# Editing a minibinder against a bacterial HORMA domain protein

The target is a bacterial HORMA domain-containing protein, possibly just one domain of it.

Target sequence: MSTLVSVNTYTHSVTYVTDQMLRSLKYIIVNTGLNPENFVGEWSSYELAVKTWLQSRHLKKVVLEVVSPAGNLVTRTDFDIDYSYGDGEGSMWVDTDALKFAIAKFGIYPSSCTYNIKLLNSPGRPDVEGWGACTFLSTEGYIKQSLGTTIGTNSIGASASYWRKN

The binder is a helical miniprotein of 79 residues.

Starting sequence: SPSMTLEELIERMPPEKQRLYRAMAERIEEALRSGRISRERYEEIMREMERLLEEWPEYFERGDDDEIYILLWALLEGQ

Structure prediction before any mutation:
Amino acid sequence: MSTLVSVNTYTHSVTYVTDQMLRSLKYIIVNTGLNPENFVGEWSSYELAVKTWLQSRHLKKVVLEVVSPAGNLVTRTDFDIDYSYGDGEGSMWVDTDALKFAIAKFGIYPSSCTYNIKLLNSPGRPDVEGWGACTFLSTEGYIKQSLGTTIGTNSIGASASYWRKN
Amino acid sequence: SPSMTLEELIERMPPEKQRLYRAMAERIEEALRSGRISRERYEEIMREMERLLEEWPEYFERGDDDEIYILLWALLEGQ
């Protein structure tokens, strides 16, 4: 008797995208020379927020801002969430080569740069402890470049883009 | 180790990793020049960096080389 391939539930997609999102952020932070300690130290907090807001279908965007000592944006990386992604096939995948291409464009940031990770949600999102209101730094004068979808499941996808000064 | 210098250990890496670890070495040098770390601490960090980078290829093959970078930051920040 044939056994059907396991069904890729929405919760499985949430777990996969959460894990690959955090791994993608870590990859960028490490391979552009930023100090990873705060991100790694707060991993569980980021994991809870991303998972919670993907599960509730509120998370729209995960944003990594690289910031100069003066408080101005240096570069920004966006992961835009698509809840209509997939065709029901059940495969889960990540495109790490797209990220490798992006970090080659960024190069190594000066040691004085810091970073923030910001989560954009639709209205009505559940509260998550430790997370409050914030605003994005200005992208005036920046050019956005798409990397396409970098994380895919049968129900959720994430598309990466980065912003650099023109 | 007398068998390989730090530069020789870095030169065997892919180009993007060479840039990363050269930048880390410069950060450690700047910490010494600015007085943030003592000469003794600098020497300790550099010995540990050499030890870790001797094992870098094994970490890279496992996909774990980011852990070496993370540990070097922790050493430099006084962990």

The site on the target combines helical residues, including K26, V30, N31, P36 and E37, with loops at G33 to N35 and I108 to S111. It offers nonpolar side chains, charges of both signs and exposed backbone, and the binder meets it with helices 2 and 4.

All structures and outcomes here are computed predictions, not laboratory measurements. Each mutant is compared with its parent, the best design up to that point.

## E77T

Binder E77, on helix 4, lies against target E37. On this prediction, E77T would make binding stronger. The threonine hydrogen-bonds to E37, and the gain probably comes from replacing a neighbouring negative charge with a neutral donor. This mutant becomes the parent.

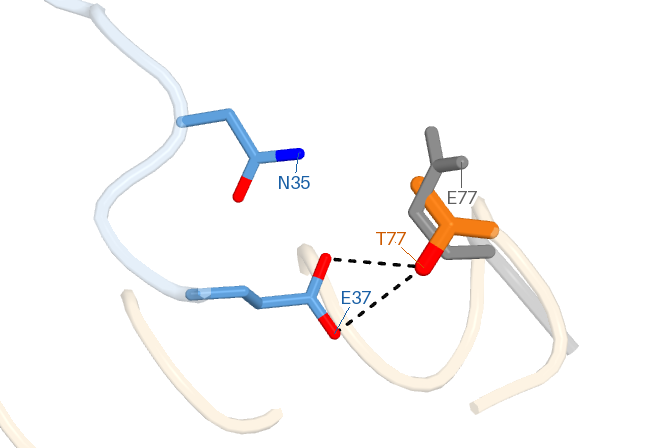
E77T beside target N35 and E37, with the old side chain gray, the new one orange and target residues blue. Dashes in these pictures mark polar contacts in a single prediction; the discussion ignores those that don't recur across predictions.

## R19H, L20F and A74K

On helix 2, binder R19 grazes target I108, and L20 rests on target V30 and N31. On helix 4, A74 just reaches target E37. Against the parent, predicted binding is far weaker. No reliable pose emerges, so the parent stays. Phenylalanine may crowd position 20, but the edits cannot be separated.

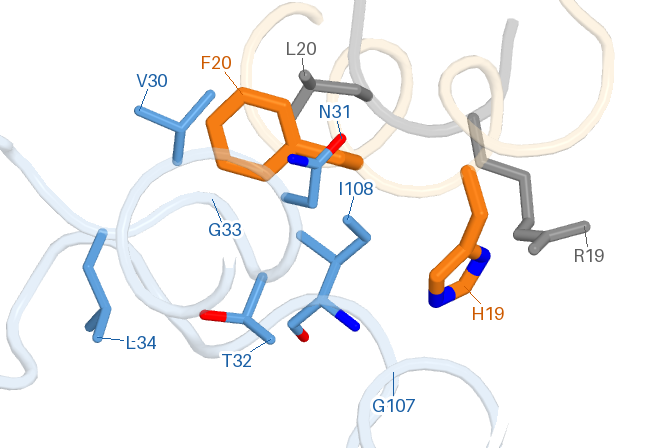
L20F and R19H, laid onto the parent's pose, near target V30, N31 and I108.

## A23L, E67Q and W73Y

Binder A23 brushes target I108, and E67 forms a salt bridge with target K26. W73 covers target L34, N35 and P36 and hydrogen-bonds to the L34 backbone. If the binder takes on these edits, its predicted engagement is greatly impaired.

The leucine meets target G33 and I108, but the salt bridge and backbone bond disappear, and binder R27 no longer packs against G33. These losses plausibly outweigh the added packing, and the edits are dropped.

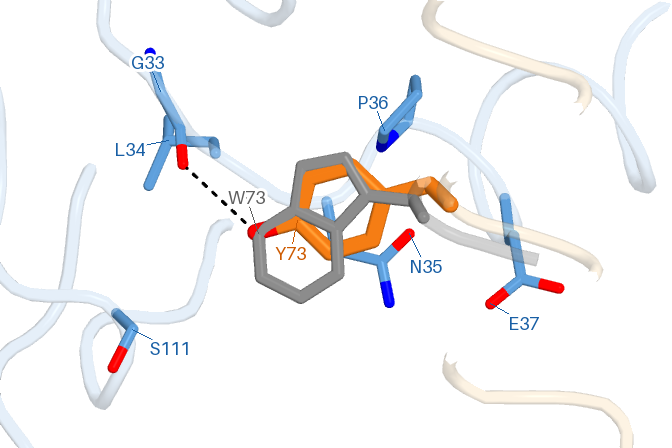
W73Y beside target L34, N35 and P36.

## M4E

Binder M4 sits in a loop with no lasting target contact. Following M4E, the binder is expected to hold about as tightly as the parent. The glutamate also finds no partner, which probably explains the indifference, although binder T77 gains packing against target E37. The edit is not kept.

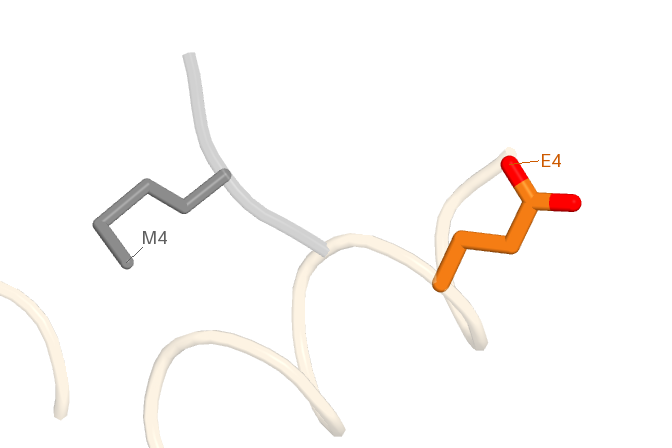
M4E, with the parent laid onto the new pose and no target residue near enough to draw.

## A23V, D66E and Y69W

Binder A23 skims target I108, and D66, on helix 4, touches target V30. Nearby Y69 lies across target V30, G33 and P36, bonding to the backbone of G33 and L34. Should these edits be made, recognition is predicted to deteriorate.

The valine meets I108, the tryptophan lacks the G33 bond, and the pose shifts. Binder E66 pairs with target K26 in place of E67, while T77 loses its bond to target E37. The new salt bridge seems merely to replace an old one. The parent stands.

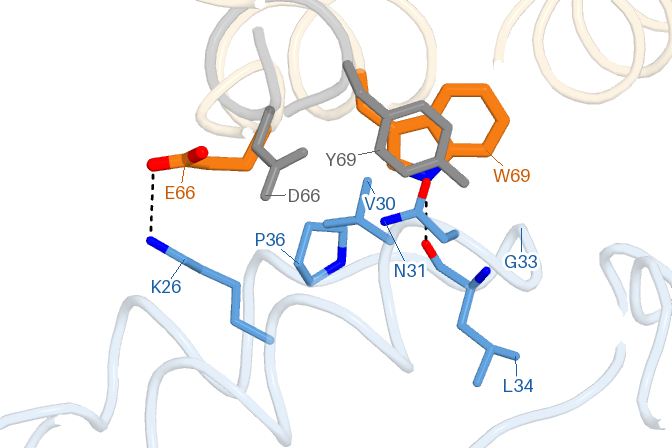
Y69W and D66E near target K26, V30, G33 and L34.

## L20M, D66L and Q79N

Binder L20 contacts target V30 and N31, D66 also touches V30, and the terminal Q79 leans on target E37. On this prediction, the three edits would make binding much weaker. The mutant cannot be placed with confidence, so no contacts explain the loss, and it is discarded.

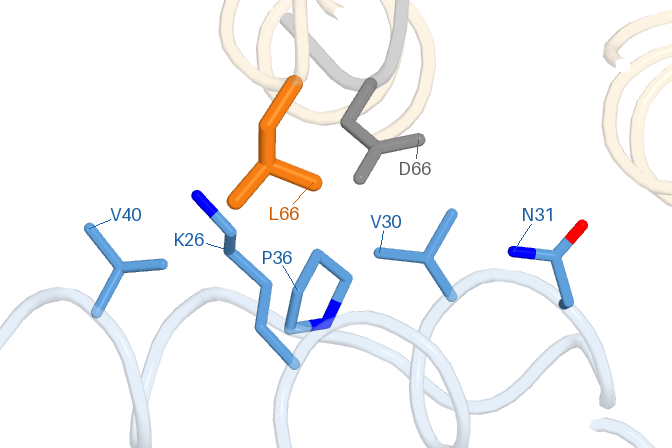
D66L near target K26, V30, P36 and V40.

## L20Q, W73Q and T77L

Binder L20 rests on target V30 and N31, W73 spans target L34 to P36, and T77 bonds to target E37. Compared with the parent, modelled binding is far weaker, with no dependable pose. Making two packing residues polar while removing a hydroxyl could harm both binding helices. The parent is retained.

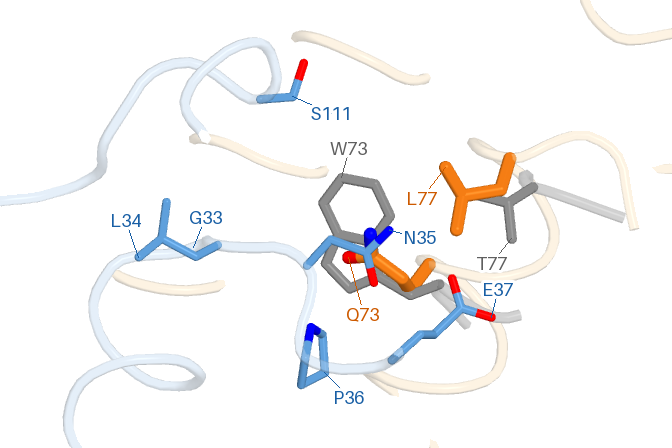
W73Q and T77L, laid onto the parent's pose, near target L34 to E37.

## K17G, R27V and T77I

On helix 2, binder K17 hydrogen-bonds to target N31, while R27 bonds to the backbone of target G33 and Y109 and touches S111. Binder T77 bonds to target E37. With these edits, engagement is expected to be severely impaired. The pose is uncertain, perhaps because none of the replacements offers a side-chain hydrogen bond. None is kept.

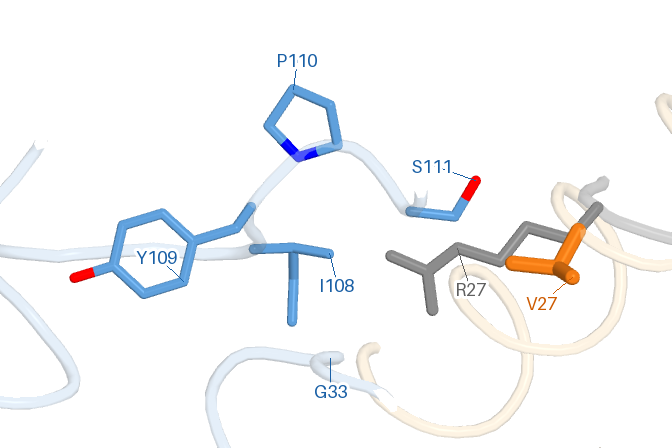
R27V, laid onto the parent's pose, near target G33, Y109 and S111.

## M13L, Y69L and A74R

Binder M13 is a loop residue without a steady target partner. Y69 covers target V30, G33 and P36 and bonds to the adjacent backbone, while A74 hardly reaches target E37. Following these edits, the binder is predicted to bind more tightly.

The arginine lies against E37, binder D66 gains a hydrogen bond to target N31, and I70 gains contact with V30. L69 touches only V30, L13 still has no partner, and the backbone bonds from positions 69 and 73 are gone. A smaller residue at 69 may let helix 4 settle differently, but no single edit can take the credit. This mutant becomes the parent.

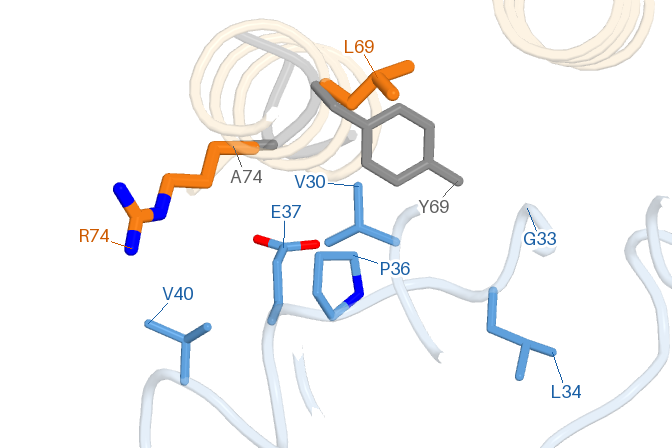
Y69L and A74R near target V30, P36 and E37.

## K17D

Binder K17 donates a hydrogen bond to target N31. Should K17D be made, computed recognition deteriorates sharply. The binder adopts a different pose, with the aspartate paired to target R23. A short acid apparently cannot fill lysine's role, and the new salt bridge does not compensate. K17 stays.

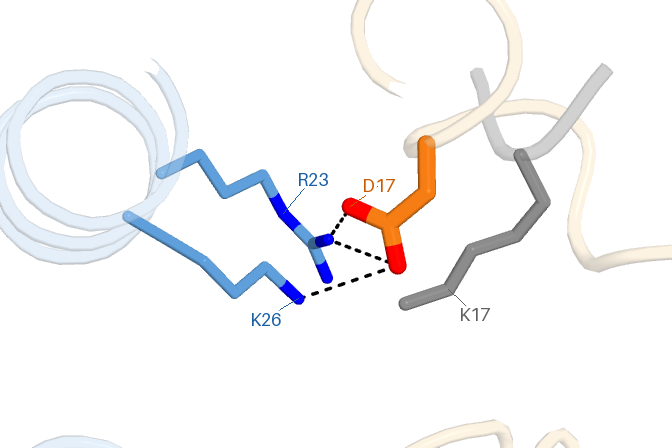
K17D near target R23 and K26, with the parent laid onto the new pose.

## R19E

Binder R19 makes only glancing contact with target I108. On this prediction, R19E would make binding far weaker. The glutamate forms a salt bridge with target K100 but sits near the like charge of target D97. The pose shifts, and binder R27, I70 and R74 each lose packing. Charge reversal may draw the binder out of position, and R19 is retained.

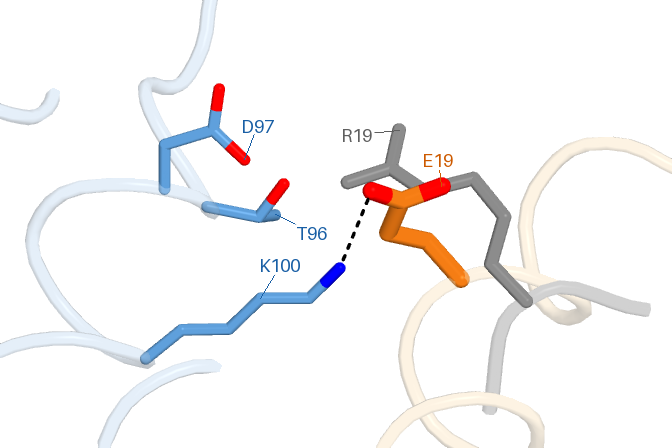
R19E near target T96, D97 and K100, with the parent laid onto the new pose.

## R27F

Binder R27 links the two target loops through the backbone of G33 and Y109. Relative to the parent, R27F is predicted to bind far more weakly, and it yields no trustworthy pose. The likely reason is that a phenyl ring cannot donate arginine's hydrogen bonds. R27 stays.

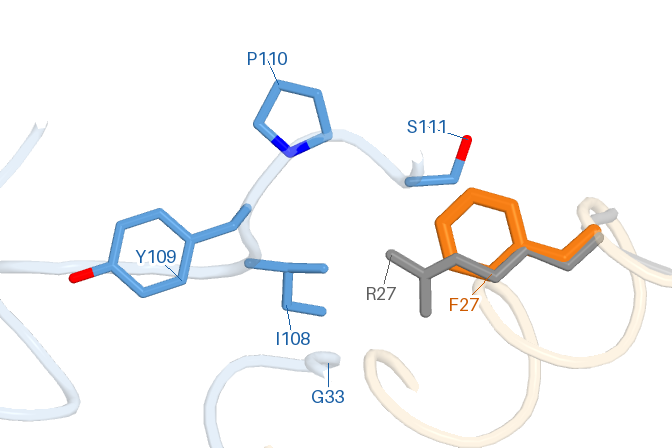
R27F, laid onto the parent's pose, near target G33, Y109 and S111.

## E61R, D66E and W73A

Binder E61, on helix 3, has no stable target contact. D66 touches target V30 and bonds to N31, and W73 covers target L34 to E37. If the binder takes on these edits, its modelled engagement is greatly impaired.

R61 remains unengaged, E66 turns to target K26 and Y27, and A73 only grazes target N35 and P36. Losing the broad indole is a plausible cause, though the edit at 66 may contribute. The parent stands.

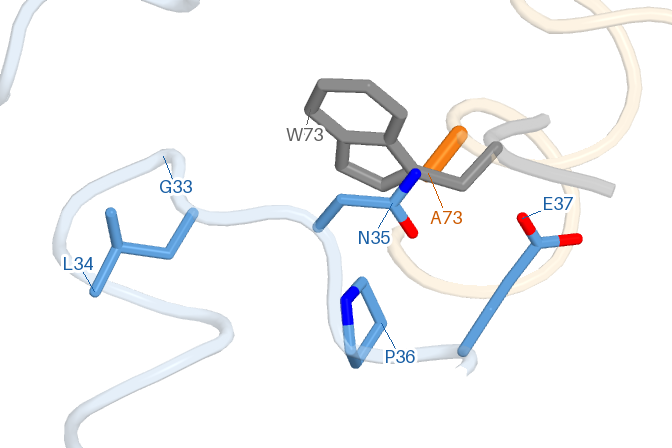
W73A beside target L34, N35, P36 and E37.

## R27K, D66L and L69H

Binder R27 bonds to both target loops, D66 bonds to target N31, and D66 and L69 both touch target V30. Following these edits, the binder is expected to bind much less tightly.

Lysine keeps the bond to target Y109 but not G33, L66 moves to target K26, P36 and V40, and H69 stays on V30. Binder R74 gains a salt bridge with target E37, but E67 loses its own, and L20 and I70 lose packing. The damage appears widespread, and the edits are dropped.

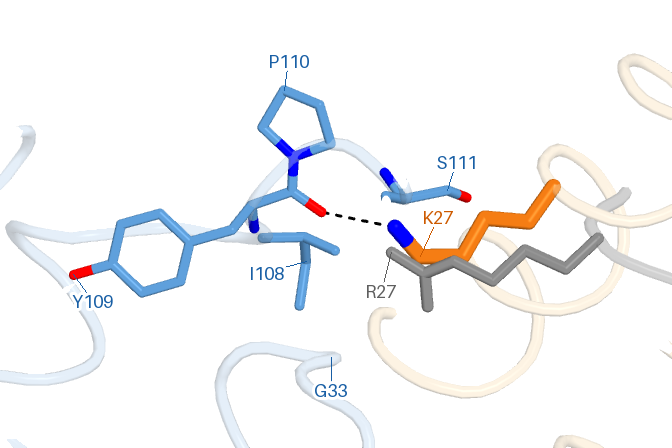
R27K near target G33, Y109 and S111.

## L20F, I70V and T77S

Binder L20 sits against target N31 and I108, I70 against target V30 and P36, and T77 bonds to target E37. Should these edits be made, recognition is predicted to deteriorate greatly. No convincing pose forms. Both mutants containing L20F fare badly, which suggests crowding without proving it. The parent is unchanged.

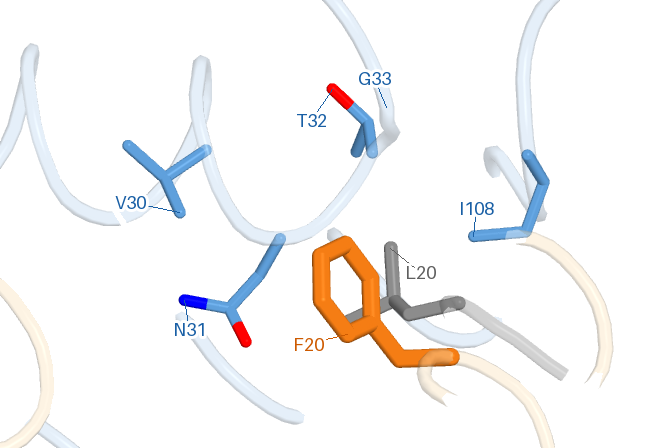
L20F near target V30, N31 and I108.

## L69Y, I70L and R74A

Binder L69 touches target V30, I70 touches V30 and P36, and R74 lies along target E37. On this prediction, restoring Y69 and A74 alongside I70L would make binding weaker.

Tyrosine regains its backbone bonds, but L70 meets target P36 and V40 without V30, and A74 scarcely reaches E37. Binder L20 trades target N31 and I108 for V30, and R27 loses packing on target G33. The restored bonds apparently do not repay the altered packing, and the parent stays.

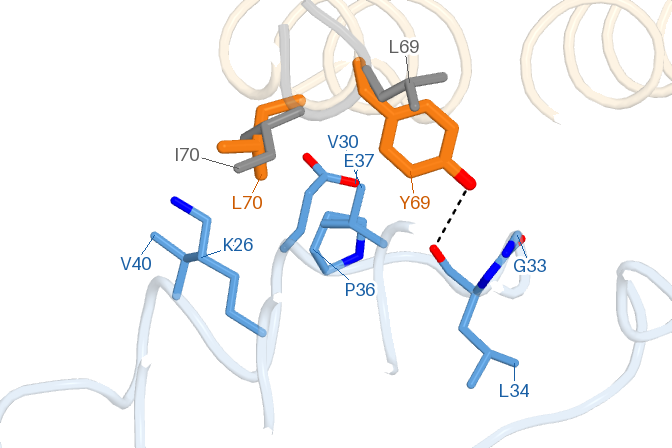
I70L and L69Y near target V30, G33, P36 and V40.

## The final design

The best design carries M13L, Y69L, A74R and E77T. It is predicted to bind far better than the start, with a confidently modelled interface.

Final sequence: SPSMTLEELIERLPPEKQRLYRAMAERIEEALRSGRISRERYEEIMREMERLLEEWPEYFERGDDDEILILLWRLLTGQ

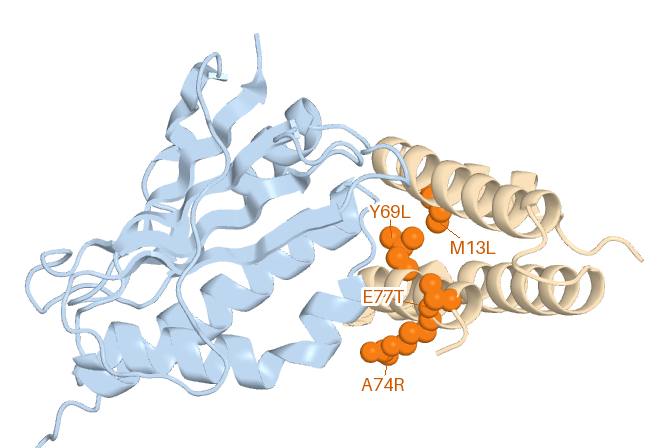
The final complex, with the target pale blue, the binder pale orange and side chains that differ from the start as orange spheres.

## What this target wants from a binder

On binder helix 2, the predictions favor lysine at 17 to reach target N31, arginine at 27 to bridge the backbone of target G33 and Y109, and arginine over glutamate at 19. Single edits support these choices. Binder L20 and A23 supply aliphatic contact with target I108.

On helix 4, they favor aliphatic L69 and I70 over target V30, and the broad ring of W73 across target L34 to E37. Around these, binder D66 bonds to target N31, E67 pairs with target K26, and R74 and T77 meet target E37. Of these choices, only threonine at 77 is tested alone.

The predictions argue against acids at binder positions 17, 19 and 77, a nonpolar residue at 27 and, less certainly, a bulky ring at 20 or a smaller residue at 73. They favor preserving the fit of both helices over adding a salt bridge that disturbs it.